Scientist: What surface does the binder cover on this C40 family peptidase from Levilactobacillus? Here are the sequences.

Target: MGGITPAGVDCSGLVYALHRALGYAIPRDAQDQFANGYPIAPEELVAGDLVFFAQDHGTGTIHHVGLYAGNGQMIHAPKPGKKVQLAPLTTTELAPEYAGARRFWQ

Starting minibinder: EEELFFRLISRETAERELEEARRRYREFRESEGEDGYYEHVFIENPKQTFFAFVTFRGKRTFLNLIIYDKEDDEYSLIKLLLPRR

Predicted structure:
Amino acid sequence: MGGITPAGVDCSGLVYALHRALGYAIPRDAQDQFANGYPIAPEELVAGDLVFFAQDHGTGTIHHVGLYAGNGQMIHAPKPGKKVQLAPLTTTELAPEYAGARRFWQ
Amino acid sequence: EEELFFRLISRETAERELEEARRRYREFRESEGEDGYYEHVFIENPKQTFFAFVTFRGKRTFLNLIIYDKEDDEYSLIKLLLPRR
């Protein structure tokens, strides 16, 4: 299993499970999900797309992924001790680290 | 109709939703042929259990996530309307 948080479900495992429910196999860890998904421009982002966050203000190592839910929000498994939740892309502590979006379905 | 839902649900409701999802998945597969694979996916960690599944209402496809919170003994449902496949 991918994921690096010792206390809970990892971010990539959540979106992996959601894609499996839709009938799509995607890589298990976030870095491979980012590397292998179809790139999505910000203006093309729709519910179901994956959104990624990386060190170095979004240019470094991928460390987080969520599923875009529309209206500027994502479903994600945040850090240890936190529950799966909806969070805005732009007002969380993750926002400065936004690395881009990817789509596996279509 | 709503594009995104998130609410607490009862254990009884959670069990009923999962049973219905399994039934609808079987019917979909039998009637529409193989266009993709839909499945009921289970993930677990020390704090939460997750059940992901797809439901259909007419031409609309919903991605569902039932979350069981082991610490609070509560169920939540997230339901997300997806764009056309």

Colleague: It covers a largely nonpolar patch formed by a helix, nearby strands and loops. The binder's sheet lies across the target's A17, L18, A21, L22, V84 and L86, with the target's charged R20 and K83 at the edges. All structures and binding effects here come from computation, not from experiment.

Scientist: What does F53I+N64D do to the starting binder?

Colleague: It ranks lower, so the start remains the working design. F53, in the third strand, only grazes the target's A21, and isoleucine loses that touch. Position 64, in the fourth strand, stays off the target either way. The binder's V41 also loses the target's A17 and R20, which suggests an indirect effect through the sheet.

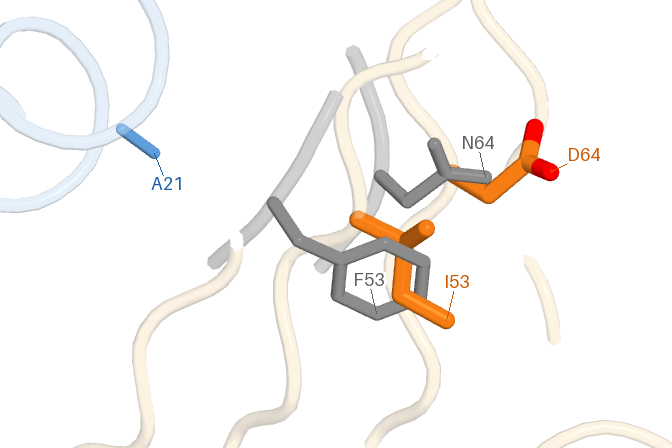
F53I+N64D near the target's A21, with old side chains gray, new ones orange and target residues blue. Only one of the repeated predictions is pictured each time, with dashes for its possible hydrogen bonds; a bond that most other predictions lack is treated as absent in the text.

Scientist: And L4I+L80M, in the first and fifth strands?

Colleague: The ranking hardly moves, and neither is kept. I4 retains leucine's contacts with the target's A69 and L86 and adds Q73. M80 retains the target's A47 and A69 and reaches L67. Both remain nonpolar, and the extra reach brings no predicted benefit.

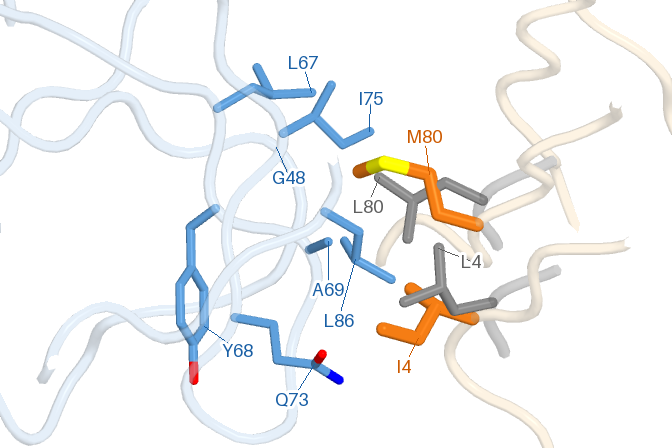
L4I+L80M beside the target's L67, A69, Q73 and L86.

Scientist: How does E39Q+F50I fare?

Colleague: It ranks far higher and becomes the working design. In a binder loop, E39 forms a salt bridge with the target's R20, whereas neutral glutamine just brushes R20 and A21. In the third strand, isoleucine rests on the target's V84 as phenylalanine does, and the binder's L65 and I78 gain the target's I75 and L86. A smaller, strand-favoring side chain may let the sheet settle better, but the two substitutions are not separated.

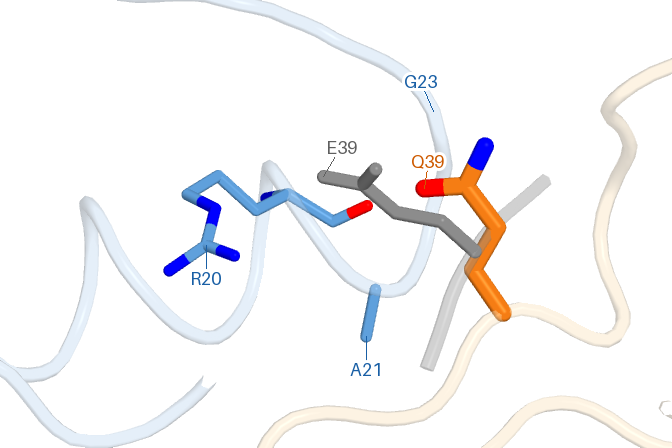
E39Q beside the target's R20, A21 and G23.

Scientist: What about Y38P+L65I on that working design?

Colleague: It is computed to be neutral and is not adopted. Proline at loop position 38 lightly touches the target's A21, L22 and G23, where tyrosine has no lasting contact. In the fourth strand, I65 keeps the target's L18 but gives up I75.

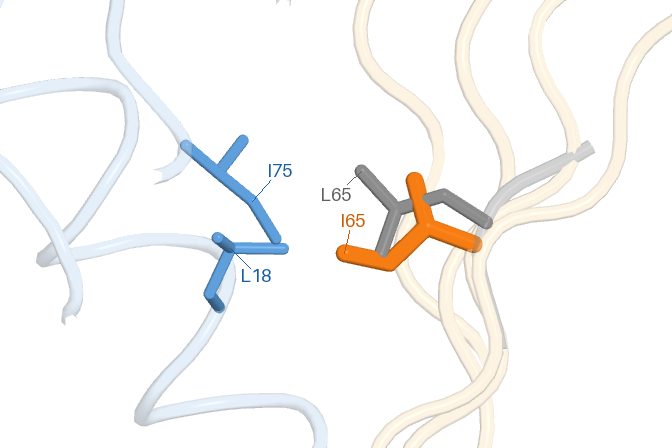
L65I with the target's L18 and I75.

Scientist: Suppose the substitutions are F6R+K47R.

Colleague: That variant ranks about level, so the working design stands. R6 lies against the target's L86 as phenylalanine does, presumably using its aliphatic stem. In a loop, R47 loses lysine's contact with the target's G81 and puts its positive charge near the target's K83. The binder's E71 and D72 lose their salt bridges to K83, without an evident net cost.

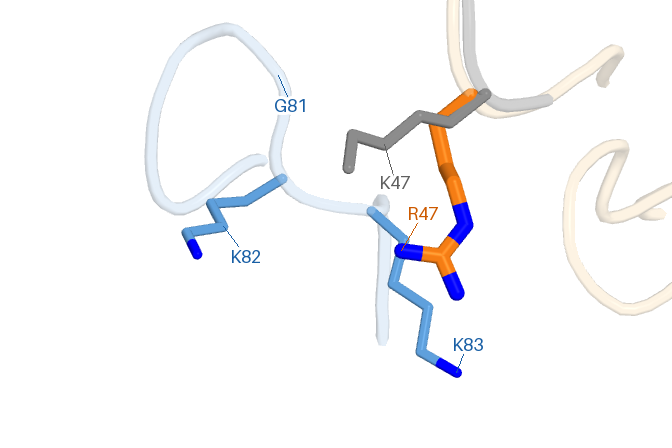
K47R near the target's G81, K82 and K83.

Scientist: What happens with Q39L+Q48N?

Colleague: The pair is computed to be strongly unfavorable and is dropped. L39 sits against the target's A21, replacing glutamine's light contacts with R20 and A21. In the third strand, N48 preserves glutamine's contacts with the target's K83 and V84, including the hydrogen bond to the V84 backbone. The shorter amide might pull the sheet out of position, since the binder's I78 loses the target's L86, but the contacts do not explain so large a drop.

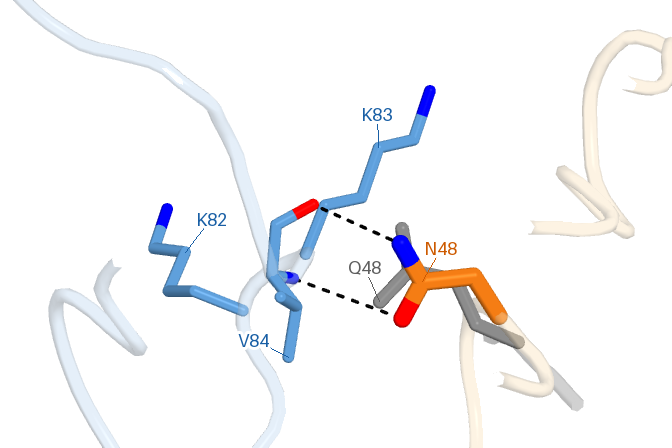
Q48N beside the target's K82, K83 and V84.

Scientist: How about L65I+L82I?

Colleague: There is no appreciable change in rank, and neither is retained. I65 again holds the target's L18 and releases I75. In the binder's terminal loop, L82 skims the target's L22, A47 and G48, while isoleucine meets W105 instead. These similar nonpolar side chains appear to trade contacts evenly.

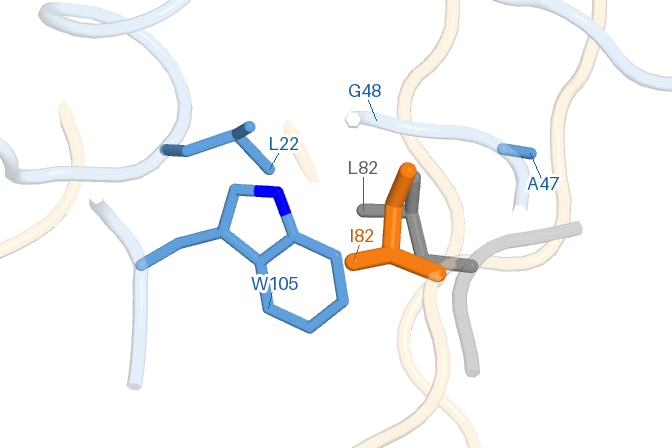
L82I among the target's L22, A47, G48 and W105.

Scientist: And L63I+L82K?

Colleague: It ranks far lower and is set aside. In the fourth strand, I63 rests on the target's L22, firming up one of leucine's faint contacts. K82 lies against the target's L22 and Y24, bringing a charge to a mostly nonpolar spot. That could be costly, as could the altered branching at 63. The binder's F6 and V41 also lose the target's L86 and R20, respectively.

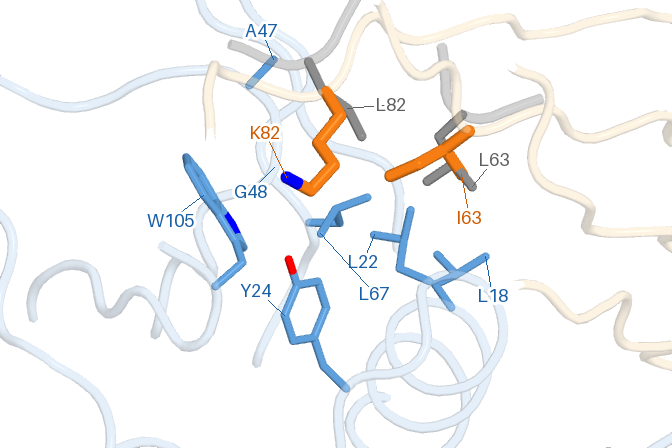
L63I+L82K near the target's L18, L22, Y24 and W105.

Scientist: What comes of F42Q+K47S+I78F+P83S?

Colleague: This combination is computed to be unfavorable, and none of it carries forward. In the second strand, Q42 loses phenylalanine's backbone hydrogen bond with the target's G3. S47 stays by the target's K83 and hydrogen-bonds to the G81 backbone. In the fifth strand, position 78 moves from the target's L86 to A69 and I75. In the terminal loop, serine gives up proline's contacts with the target's V46 and W105. Losing that nonpolar cover is one plausible cause.

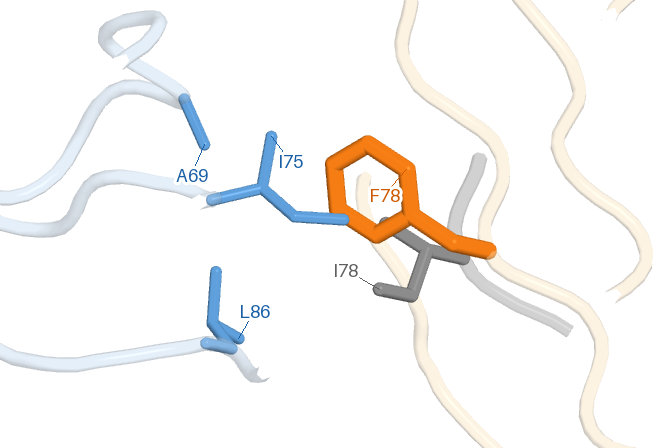
I78F with the target's A69, I75 and L86.

Scientist: What about F6H+Y37T+I43M+L82I?

Colleague: It ranks higher, and all four enter the working design. H6 maintains the contact with the target's L86. In a loop, T37 grazes the target's R20 and G23, where tyrosine grazes L22. I82 keeps leucine's light contacts. In the second strand, M43 holds the target's V9 and A17, as isoleucine does, and also reaches L14. A long, flexible nonpolar side chain plausibly fills that space better, though no variant isolates its contribution.

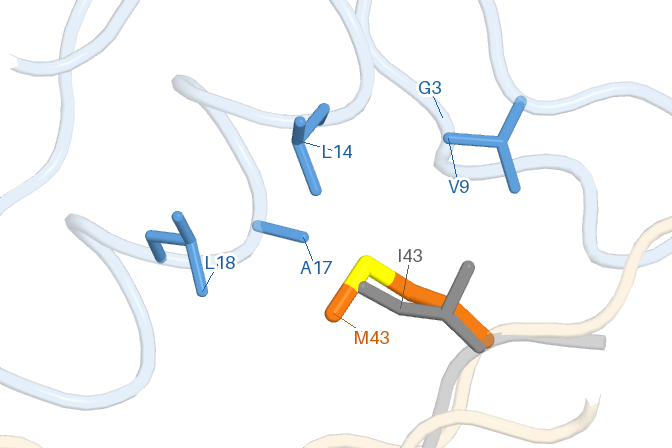
I43M beside the target's V9, L14, A17 and L18.

Scientist: From there, what does L8R+Y38P do?

Colleague: The rank is essentially unchanged, so neither is kept. Position 8, in the first strand, stays clear of the target as leucine or arginine. Y38 now contacts the target's L22, and proline does too, suggesting that the aromatic ring is dispensable.

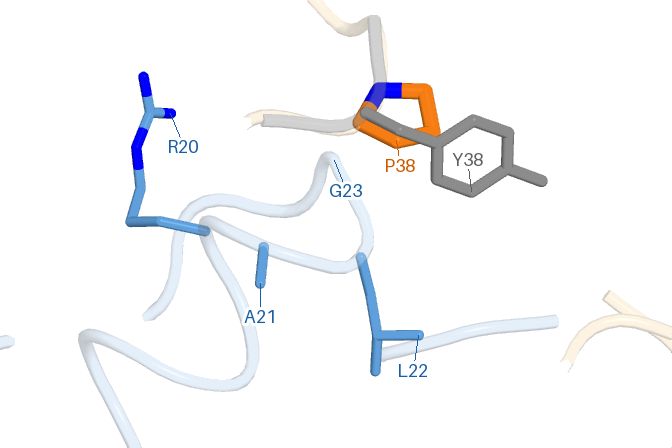
Y38P near the target's R20, A21, L22 and G23.

Scientist: And Y38P+V54S?

Colleague: It too comes out level and is not adopted. This time P38 leaves the target's L22 and brushes R20 and A21. In the third strand, S54 exchanges valine's contact with the target's L22 for a hydrogen bond to the A21 backbone. The binder's I82 closes on the target's L22 and A47, perhaps compensating.

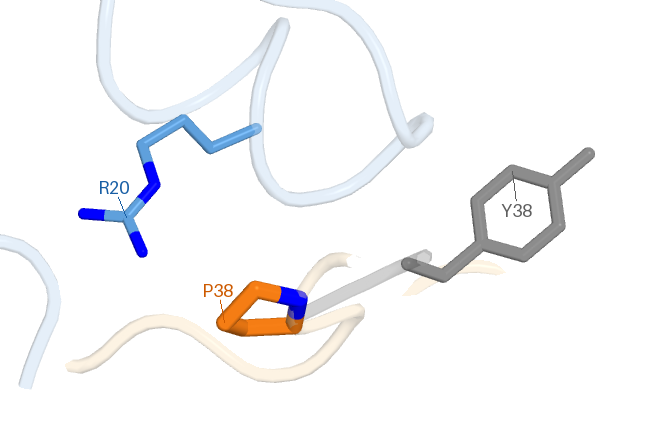
Y38P near the target's R20, with the old binder laid onto the new pose.

Scientist: How does Q39E+R85H compare?

Colleague: It is computed to be neutral, leaving the working design as it is. E39 regains the salt bridge with the target's R20 but loses glutamine's backbone hydrogen bond with A21. At the binder's tip, H85 skims the target's L22 and Y24 instead of Q106. This hints that F50I matters more than E39Q in their joint gain, although the background differs.

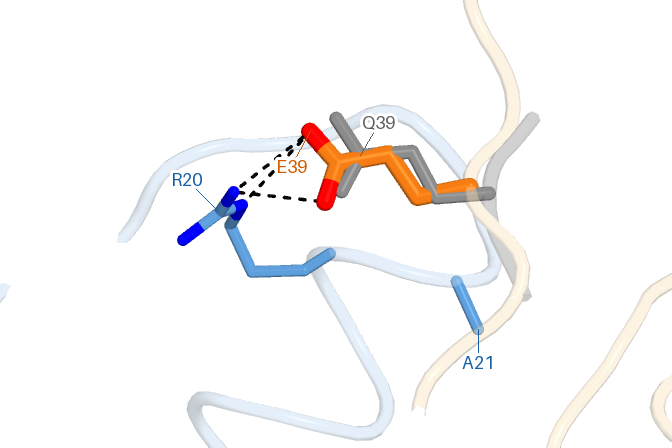
Q39E beside the target's R20 and A21.

Scientist: What about L4I+A52G+L81M+I82S?

Colleague: That variant ranks much lower and is discarded. I4 adds the target's G70 and Q73 to leucine's contact with A69, while M81, in the fifth strand, grazes the target's A47 just as leucine does. G52 loses alanine's light touch on the target's L18 and A21, and S82 retains only a faint contact with L22. Glycine may loosen the third strand, and serine offers less nonpolar surface, so either could contribute.

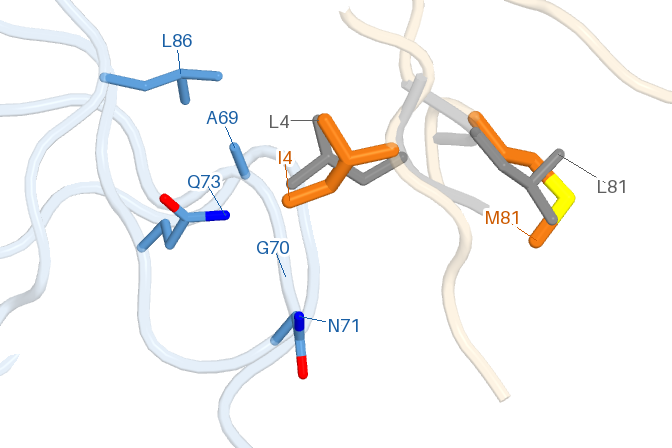
L4I+L81M with the target's A69, G70, Q73 and L86.

Scientist: And A52E+E71R?

Colleague: The pair is computed to be unfavorable and is not kept. E52 presses against the target's A17 and L18, placing a carboxylate on the nonpolar helix face that alanine only brushes. In a loop, R71 loses glutamate's salt bridge to the target's K83, and the binder's D72 loses its own. Those bridges also vanish in the neutral F6R+K47R variant, so I suspect the charge at 52 more.

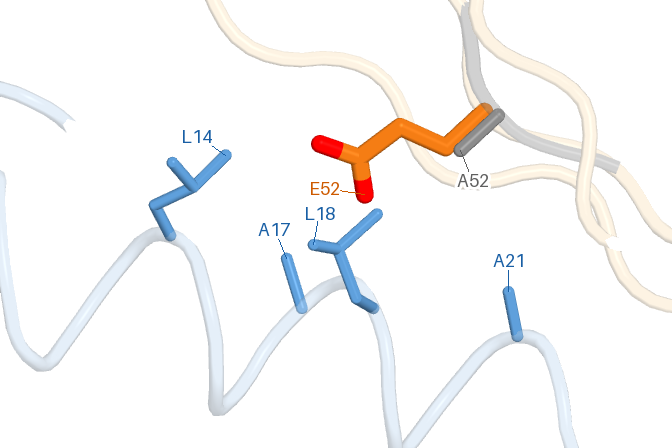
A52E against the target's L14, A17, L18 and A21.

Scientist: What does T37V+L65I give?

Colleague: It ranks about the same and is not taken up. V37 still grazes the target's G23 but loses threonine's slight contact with R20. I65 keeps both of leucine's partners, the target's L18 and I75. Neither the hydroxyl at 37 nor the branching at 65 seems important.

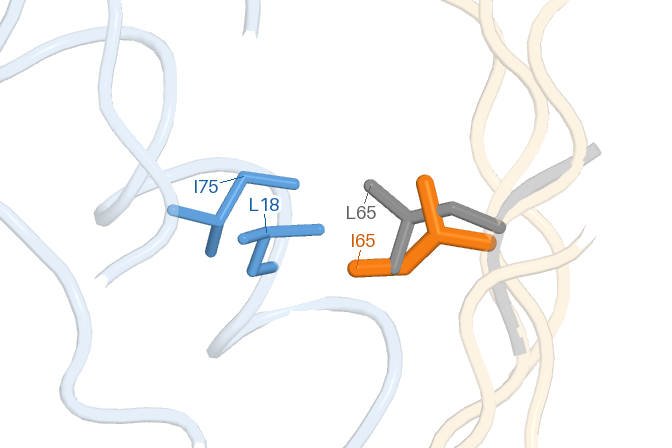
L65I beside the target's L18 and I75.

Scientist: Which design is best overall?

Colleague: The one carrying F6H+Y37T+E39Q+I43M+F50I+L82I. It ranks far higher than the start, and its interface is predicted with confidence.

Final minibinder: EEELFHRLISRETAERELEEARRRYREFRESEGEDGTYQHVFMENPKQTIFAFVTFRGKRTFLNLIIYDKEDDEYSLIKLLIPRR

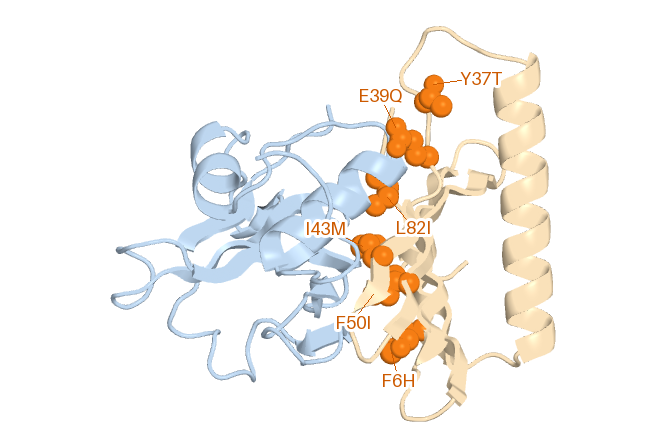
The final complex, with the target pale blue, the binder pale orange and side chains that differ from the start as orange spheres.

Scientist: So what does this target want from a binder?

Colleague: The predictions favor a sheet with a nonpolar face. The binder's V41, M43, L63 and L65 cover the target's helix, I50 meets the target's V84, and L4, I78 and L80 cover the target's A69 and L86. In the loops, they favor leucine or isoleucine at 82 and proline at 83, the latter against the target's V46 and W105. At the polar edge, the binder's Q48 hydrogen-bonds to the target's V84 backbone, and D69, E71 and D72 pair with the target's K83, though added or lost salt bridges track the rankings poorly. Binder positions 6, 37, 38 and 54 appear tolerant, and 39 accepts glutamine or glutamate.

The predictions argue against glycine or glutamate at 52, lysine or serine at 82, serine at 83, and Q39L together with Q48N. Each of those cautions comes from combined substitutions, so the individual blame remains an inference.